Edits to a nanobody against a PD(D/E)XK endonuclease domain-containing protein

The target was a PD(D/E)XK endonuclease domain-containing protein. Its site comprised two helical segments, the adjoining loops and a stretch near the C-terminus of the sequence shown.

Target sequence: MQLKLVDYSELNSRQKENYNFQKVSAVLADYGFVTLRLTDDWQGADFIAQHIDGERFLKVQLKGRLTFCKKYVGKDLYIAFYETGEWYLLPHDEVLAMVIESSTMADSKSWAEVGEYSFSRLSKNMKILLQPYRIYPNSEAATANNAIEPTLVPRAAHG

Starting nanobody sequence: QVQLVETGGGLVQPGGSLRLSCAASGFSLNNPLIGWARQVPGKGLEWVSYILSSGMAIYQDSVKGRFTISRDNAKSTVYLQMNSLKPEDTAVYYCATLHADSDDDDGENSWGQGTQVTVSS

Structure prediction before any mutation:
Amino acid sequence: MQLKLVDYSELNSRQKENYNFQKVSAVLADYGFVTLRLTDDWQGADFIAQHIDGERFLKVQLKGRLTFCKKYVGKDLYIAFYETGEWYLLPHDEVLAMVIESSTMADSKSWAEVGEYSFSRLSKNMKILLQPYRIYPNSEAATANNAIEPTLVPRAAHG
Amino acid sequence: QVQLVETGGGLVQPGGSLRLSCAASGFSLNNPLIGWARQVPGKGLEWVSYILSSGMAIYQDSVKGRFTISRDNAKSTVYLQMNSLKPEDTAVYYCATLHADSDDDDGENSWGQGTQVTVSS
């Protein structure tokens, strides 16, 4: 049997969800995790990541983009998402607190009235804030993880 | 207007320690995120640590266990205690504020002048 690569854009929504779960699981394997897909969302998690040390596990929500929800607060949940070639895995409540302090998110109708906020894309400053939460397969770890765009270096601070 | 002034850089041997200070002025009570970034020679600028107004601290992996960020709100000062320094830590260290919903290279963030840290035998 000869195998052919699929085009991600040709996948339907359910196929994309399964595809993304397999991809993030492969990245997490390099960090020592085994992933277990949940068939229901009874505690807000899509999957469990269990570390090979047998003691650590993470309850993870797999999102198409960075999303915070009031209903996730206090549940020890992690958010995993993919943006522009990079995977992120972040603790929901800790990062929510950081983003609330550094943005106007809390004043939005979606957060104040609906209790959910999704970022359609990550701004340059958001990528800086989230840099510690980027995860990589081993093949990419040496090349990708420390640079900030040179335009963030203060130009006027010397004047 | 927020103004940030770094002090405490210098030359130190590998394994040594330095303490950076960031004196802040013009802050209101609900300050933005404050943190430390560094410009490593021959590389881009990278964020090192952030501290929330609550005192909760976030670190990049390469400095966890060696660096400690803290703040003294009474003195309007943020500190970075750097222990077990390595030659790889050689950089200009900047104190900065960060506004997460900004795209521009400006204007919303405040940056200090930077302080040189050199780790060399």

Residues are numbered sequentially along each chain, without an antibody numbering scheme. The binder's CDR1 and CDR2 lay against the target's helical segments E94–T104 and K124–Y133. CDR3 hydrogen-bonded around target S102 and N125, while framework residues L45 and W47 rested on target I148.

Binding was never measured; all structures and outcomes are computational predictions. Each round edited the best design so far, called the reference, which was initially the starting nanobody.

1. L98S replaced a CDR3 leucine that rested against target N125, I128 and L129. With this edit, the binder was predicted to grip the target more loosely than the reference did. The variant could not be placed reliably and was set aside. Serine is small and polar, so it probably left the hydrophobic face of this helix poorly covered.

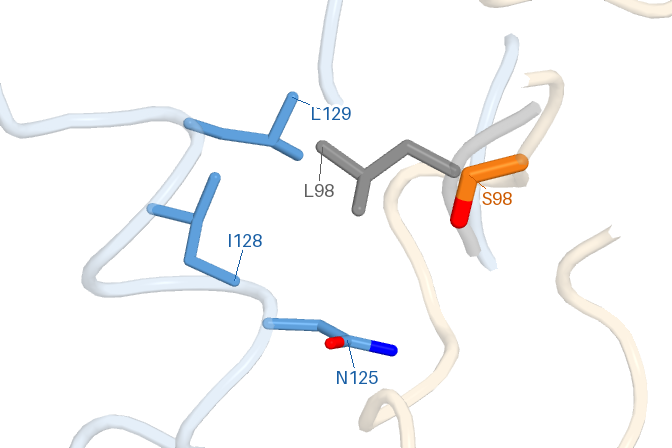
L98S is overlaid on the reference pose beside target N125, I128 and L129, with the old side chain gray, the new one orange and target residues blue. These views use one predicted model apiece and draw its polar contacts as dashes; the text goes by what most predictions agree on, which may be fewer bonds.

2. D101H/N109R changed two CDR3 residues. Binder D101 touched target S103 and hydrogen-bonded to the backbone and side chain of target T104, while binder N109 hydrogen-bonded to target N125. The predicted change in binding was a large decrease, and the reference was retained. No dependable pose emerged. The bulkier replacements may have disrupted these polar contacts, but their effects could not be separated.

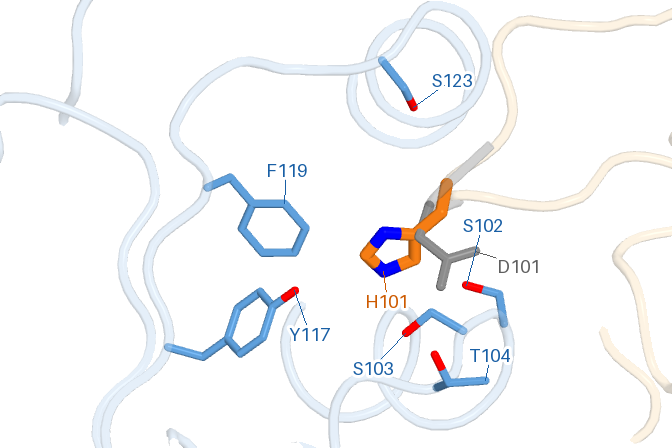
D101H is shown with nearby target residues, including S102, S103 and T104.

3. H99Q/D101L altered CDR3 at H99, whose backbone hydrogen-bonded to target N125, and at D101, the partner of target T104. As modelled, the binder held the target about as firmly as before, and the edits were not kept. Both new residues only grazed the target, and their predecessors' hydrogen bonds were gone. New hydrogen bonds from binder D103 to target S120, and packing of binder D104 against target R121, may have compensated.

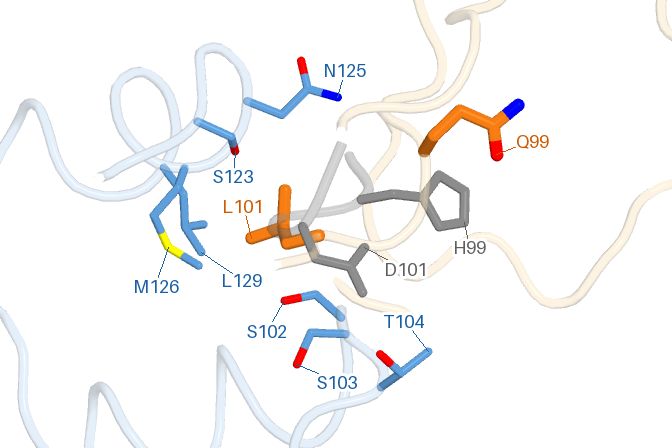
H99Q/D101L is shown among target residues including S102, T104, N125 and M126.

4. L98V/D103W shortened the CDR3 leucine lying on target N125, I128 and L129. It also replaced binder D103, which formed a salt bridge with target R121, touched target S123 and hydrogen-bonded to the backbone of target K124. This variant was predicted to bind about as well as the reference, which stayed in place. In a shifted pose, binder V98 still met target N125 and L129, while binder W103 lay against target Y117. Valine apparently preserved enough hydrophobic contact, and aromatic packing may have offset the lost salt bridge.

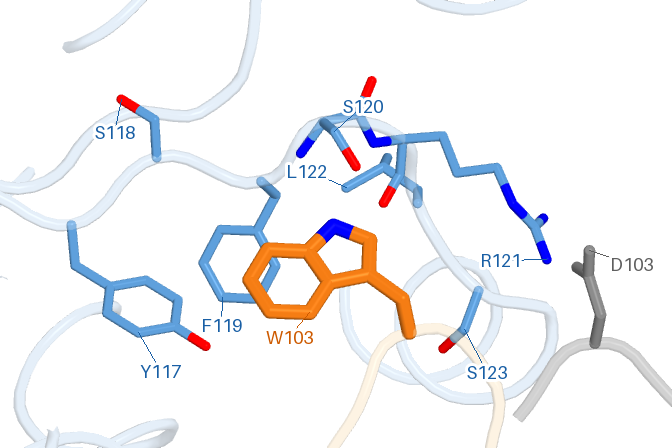
D103W is shown beside target Y117 through S123, with the reference overlaid on the variant's pose.

5. H99E placed glutamate at the CDR3 position whose backbone bonded to target N125. The computed grip on the target was looser than that of the reference, and the edit was dropped. The pose was too uncertain for contacts to explain the result. One possibility is that another negative charge unsettled a loop already rich in acidic residues.

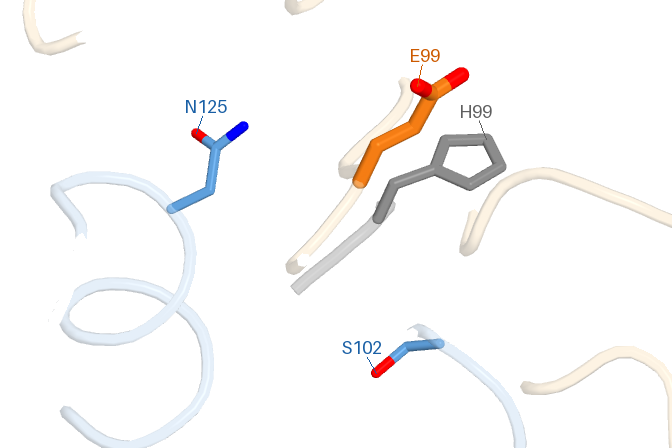
H99E is shown with target S102 and N125.

6. I58M/L98D changed a CDR2 isoleucine that touched target P132 and the CDR3 leucine that covered target N125, I128 and L129. Predicted binding showed a large decrease, so neither edit was carried forward. No reliable placement was found. Burying aspartate against hydrophobic side chains is costly and was a plausible cause, although I58M may also have contributed.

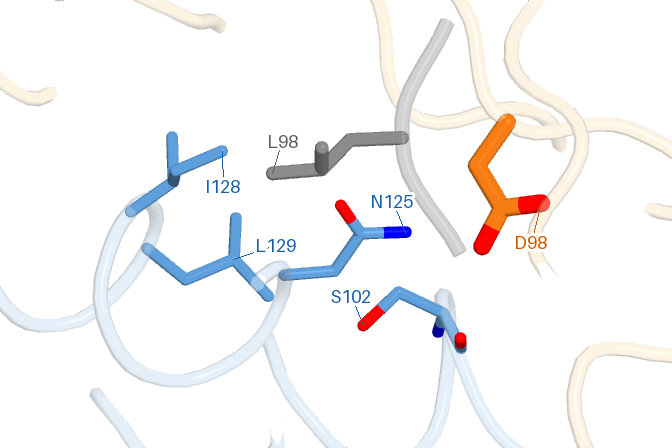
L98D is overlaid on the reference pose near target S102, N125, I128 and L129.

7. L33S/A100H replaced CDR1 residue L33, which contacted target S102 and L129, and CDR3 residue A100. The alanine nestled against target S102 and M126, and its backbone hydrogen-bonded to their backbones and to target S123. In the prediction, the binder held the target far less firmly, and the pair was discarded. Its contacts could not be assigned with confidence. Histidine may have been too large for the alanine's niche, serine may have removed useful packing, or both.

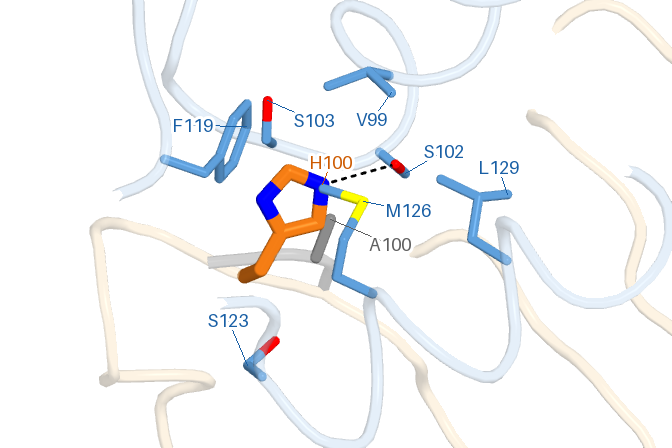
A100H is shown among target residues including S102, F119, S123 and M126.

8. D105G removed a CDR3 side chain that leaned on target T151. The variant was expected to bind about as well as the reference and was not adopted. The glycine only brushed target N125, T151 and L152, while binder Y50 gained contact with target M98 and binder W111 bonded to the backbone of target L152. The aspartate's contact therefore seemed dispensable.

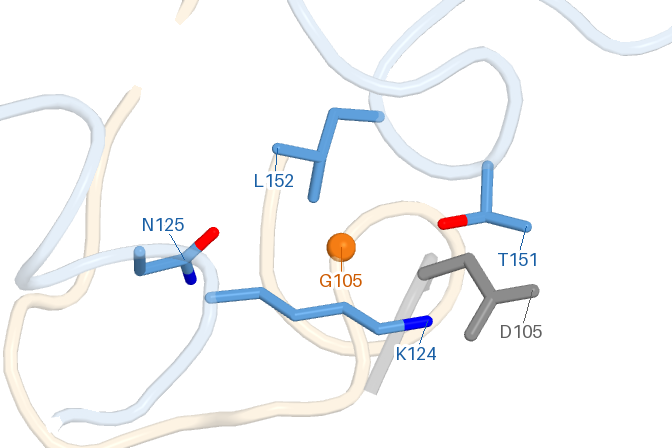
D105G is shown with target K124, N125, T151 and L152.

9. L52G/L98A trimmed two leucines: CDR2 residue L52, which lay on target M98 and E101, and CDR3 residue L98, which lay on target N125, I128 and L129. The binder was predicted to grip the target far more loosely, and the reference stood. No trustworthy pose was obtained. Loss of packing on both helical segments was a likely reason, though neither edit was tested alone.

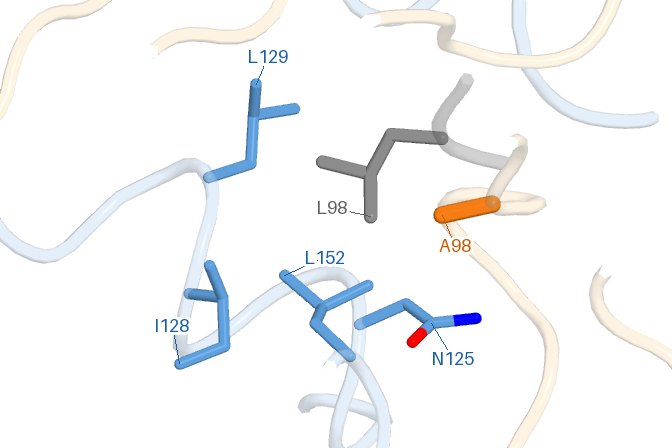
L98A is shown with target N125, I128, L129 and L152.

10. D105P put proline in place of the CDR3 aspartate next to target T151. The computed change in binding was negligible, and the edit was not kept. The proline rested against target K124 instead. Tolerance of both flexible glycine and rigid proline suggested that the interface demanded little of this position.

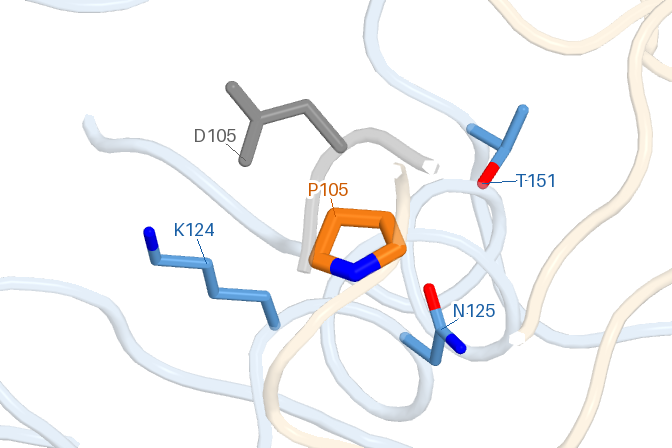
D105P is shown with target K124, N125 and T151.

11. Y59W enlarged a CDR2 aromatic residue that made only glancing contact with target P132. The modelled binder held the target about as firmly as the reference, which was retained. The tryptophan found no consistent partner, suggesting that this position lay at the margin of the interface.

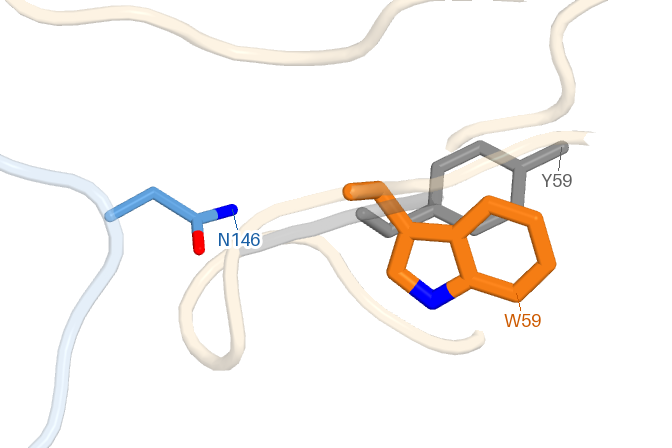
Y59W is shown with target N146, with the reference overlaid on the variant's pose.

12. N31K/D101Q changed CDR1 residue N31, which had no persistent target contact, and CDR3 residue D101, which engaged target S103 and T104. The variant was predicted to bind about equally well and was not taken further. Binder K31 merely skimmed target E101, and binder Q101 kept a hydrogen bond to target T104. Nearby, binder S102 lost its backbone pairing with target N125 but bonded to target Y117. CDR3 appeared to have exchanged contacts for others of similar value.

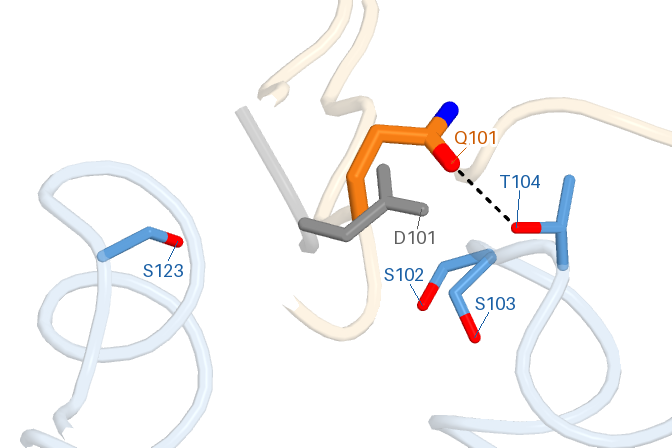
D101Q is shown with target S102, S103, T104 and S123.

13. L52I swapped the CDR2 leucine on target M98 and E101 for its isomer. The binder was predicted to grip the target more tightly, and this variant became the reference. Isoleucine kept the same partners, while binder M56 gained packing on target A97 and the backbone of binder S102 gained a hydrogen bond to target S123. Branching closer to the backbone may have seated CDR2 better against the helix without sacrificing hydrophobic bulk.

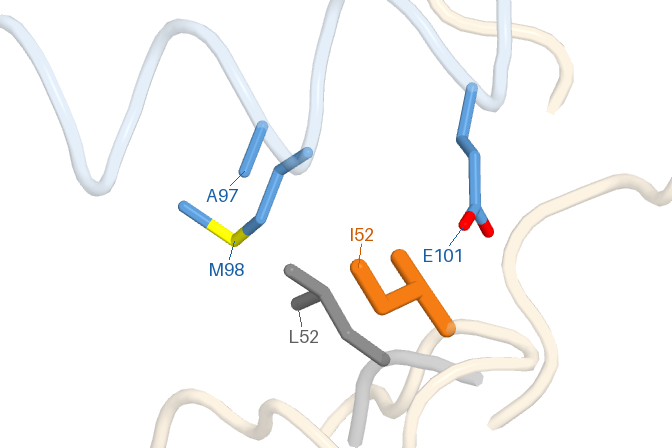
L52I is shown with target A97, M98 and E101.

14. P32K/H99N, made on the L52I reference, replaced a CDR1 proline with no stable target contact and the CDR3 histidine whose backbone bonded to target N125. The predicted change in binding was a large increase, and both edits joined the reference. Binder N99 preserved the bond to target N125. The backbones of binder K32 and L33 now hydrogen-bonded to target E101, and binder L33 packed against that glutamate while leaving target L129. Binder M56 traded target A97 for target M98. Removing proline frees a backbone amide and relaxes loop geometry, which may have let CDR1 engage the helix, but the contribution of each edit was not isolated.

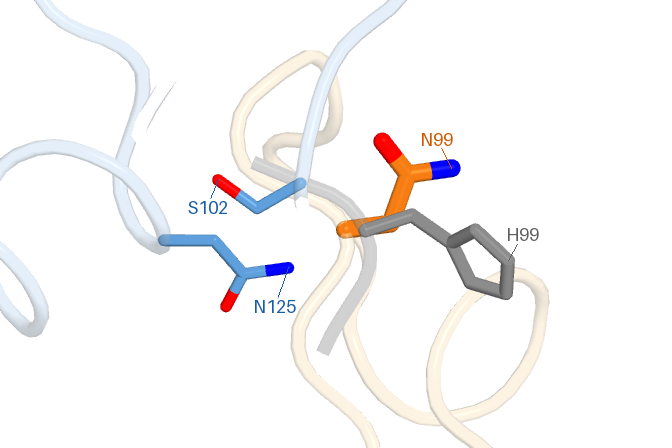
H99N is shown with target S102 and N125.

15. L33Y/N99T changed binder L33, which now packed against target M98, E101 and S102 and paired with the backbone of that glutamate, and binder N99, which bonded to target N125. As computed, the binder held the target far less firmly, and the edits were rejected. The pose shifted, with binder Y33 lying on target S102, I128 and L129 and bonding to the backbone of target N125. Binder T99 kept the backbone bond to target N125, but binder K32 and S53 lost theirs to target E101. The larger ring may have levered CDR1 and CDR2 out of position, although an effect of threonine could not be excluded.

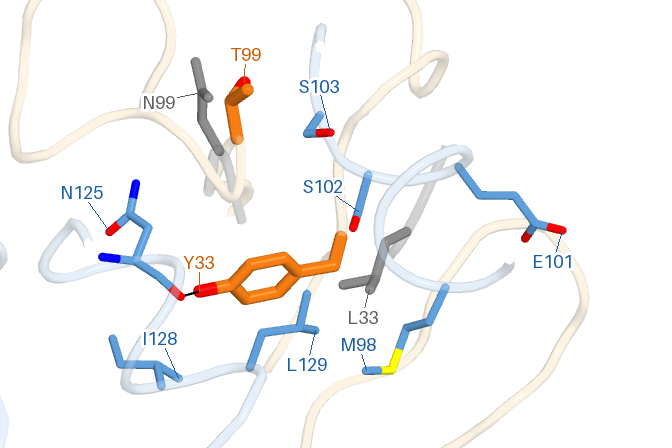
L33Y/N99T is shown among target residues including E101, S102, N125, I128 and L129.

The best design overall carried P32K/L52I/H99N. It was predicted to bind far better than the starting nanobody, with moderate confidence in the modelled interface.

Final sequence: QVQLVETGGGLVQPGGSLRLSCAASGFSLNNKLIGWARQVPGKGLEWVSYIISSGMAIYQDSVKGRFTISRDNAKSTVYLQMNSLKPEDTAVYYCATLNADSDDDDGENSWGQGTQVTVSS

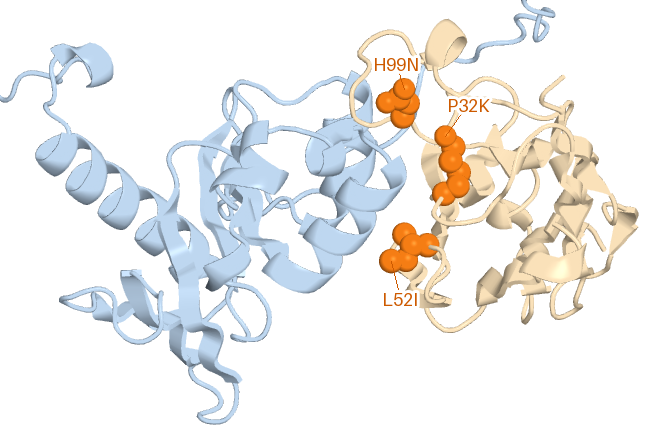
The final complex is shown with the target pale blue, the binder pale orange and the side chains of P32K/L52I/H99N as orange spheres.

Overall, the predictions favored aliphatic side chains against the target's helices. At binder position 52, isoleucine was preferred to leucine and finally covered target A97, M98 and E101. Binder position 98 suited leucine against target N125 and L129; valine was tolerated in a paired edit, whereas every variant with serine, alanine or aspartate there fared worse. Binder L33 and A100 seemed best left alone, though their replacements were tested only in pairs. Binder Y50, M56 and I58 completed the helical packing, and framework L45 and W47 covered target I148.

The favored polar contacts relied heavily on the binder's backbone: positions 32, 33 and 53 bonded to target E101, and positions 99, 100 and 102 bonded around target S102, S123 and N125. Lysine at binder position 32 together with neutral asparagine at 99 suited this arrangement best. Binder D101 and D103 supplied bonds to target T104 and R121 but appeared replaceable when other contacts formed, and binder positions 59 and 105 were indifferent to the edits tried. The predictions argued against acidic residues at binder positions 98 and 99, against stripping hydrophobic bulk from 33, 52 or 98 and, more tentatively, against large rings at 33 or 100 and the combination D101H/N109R.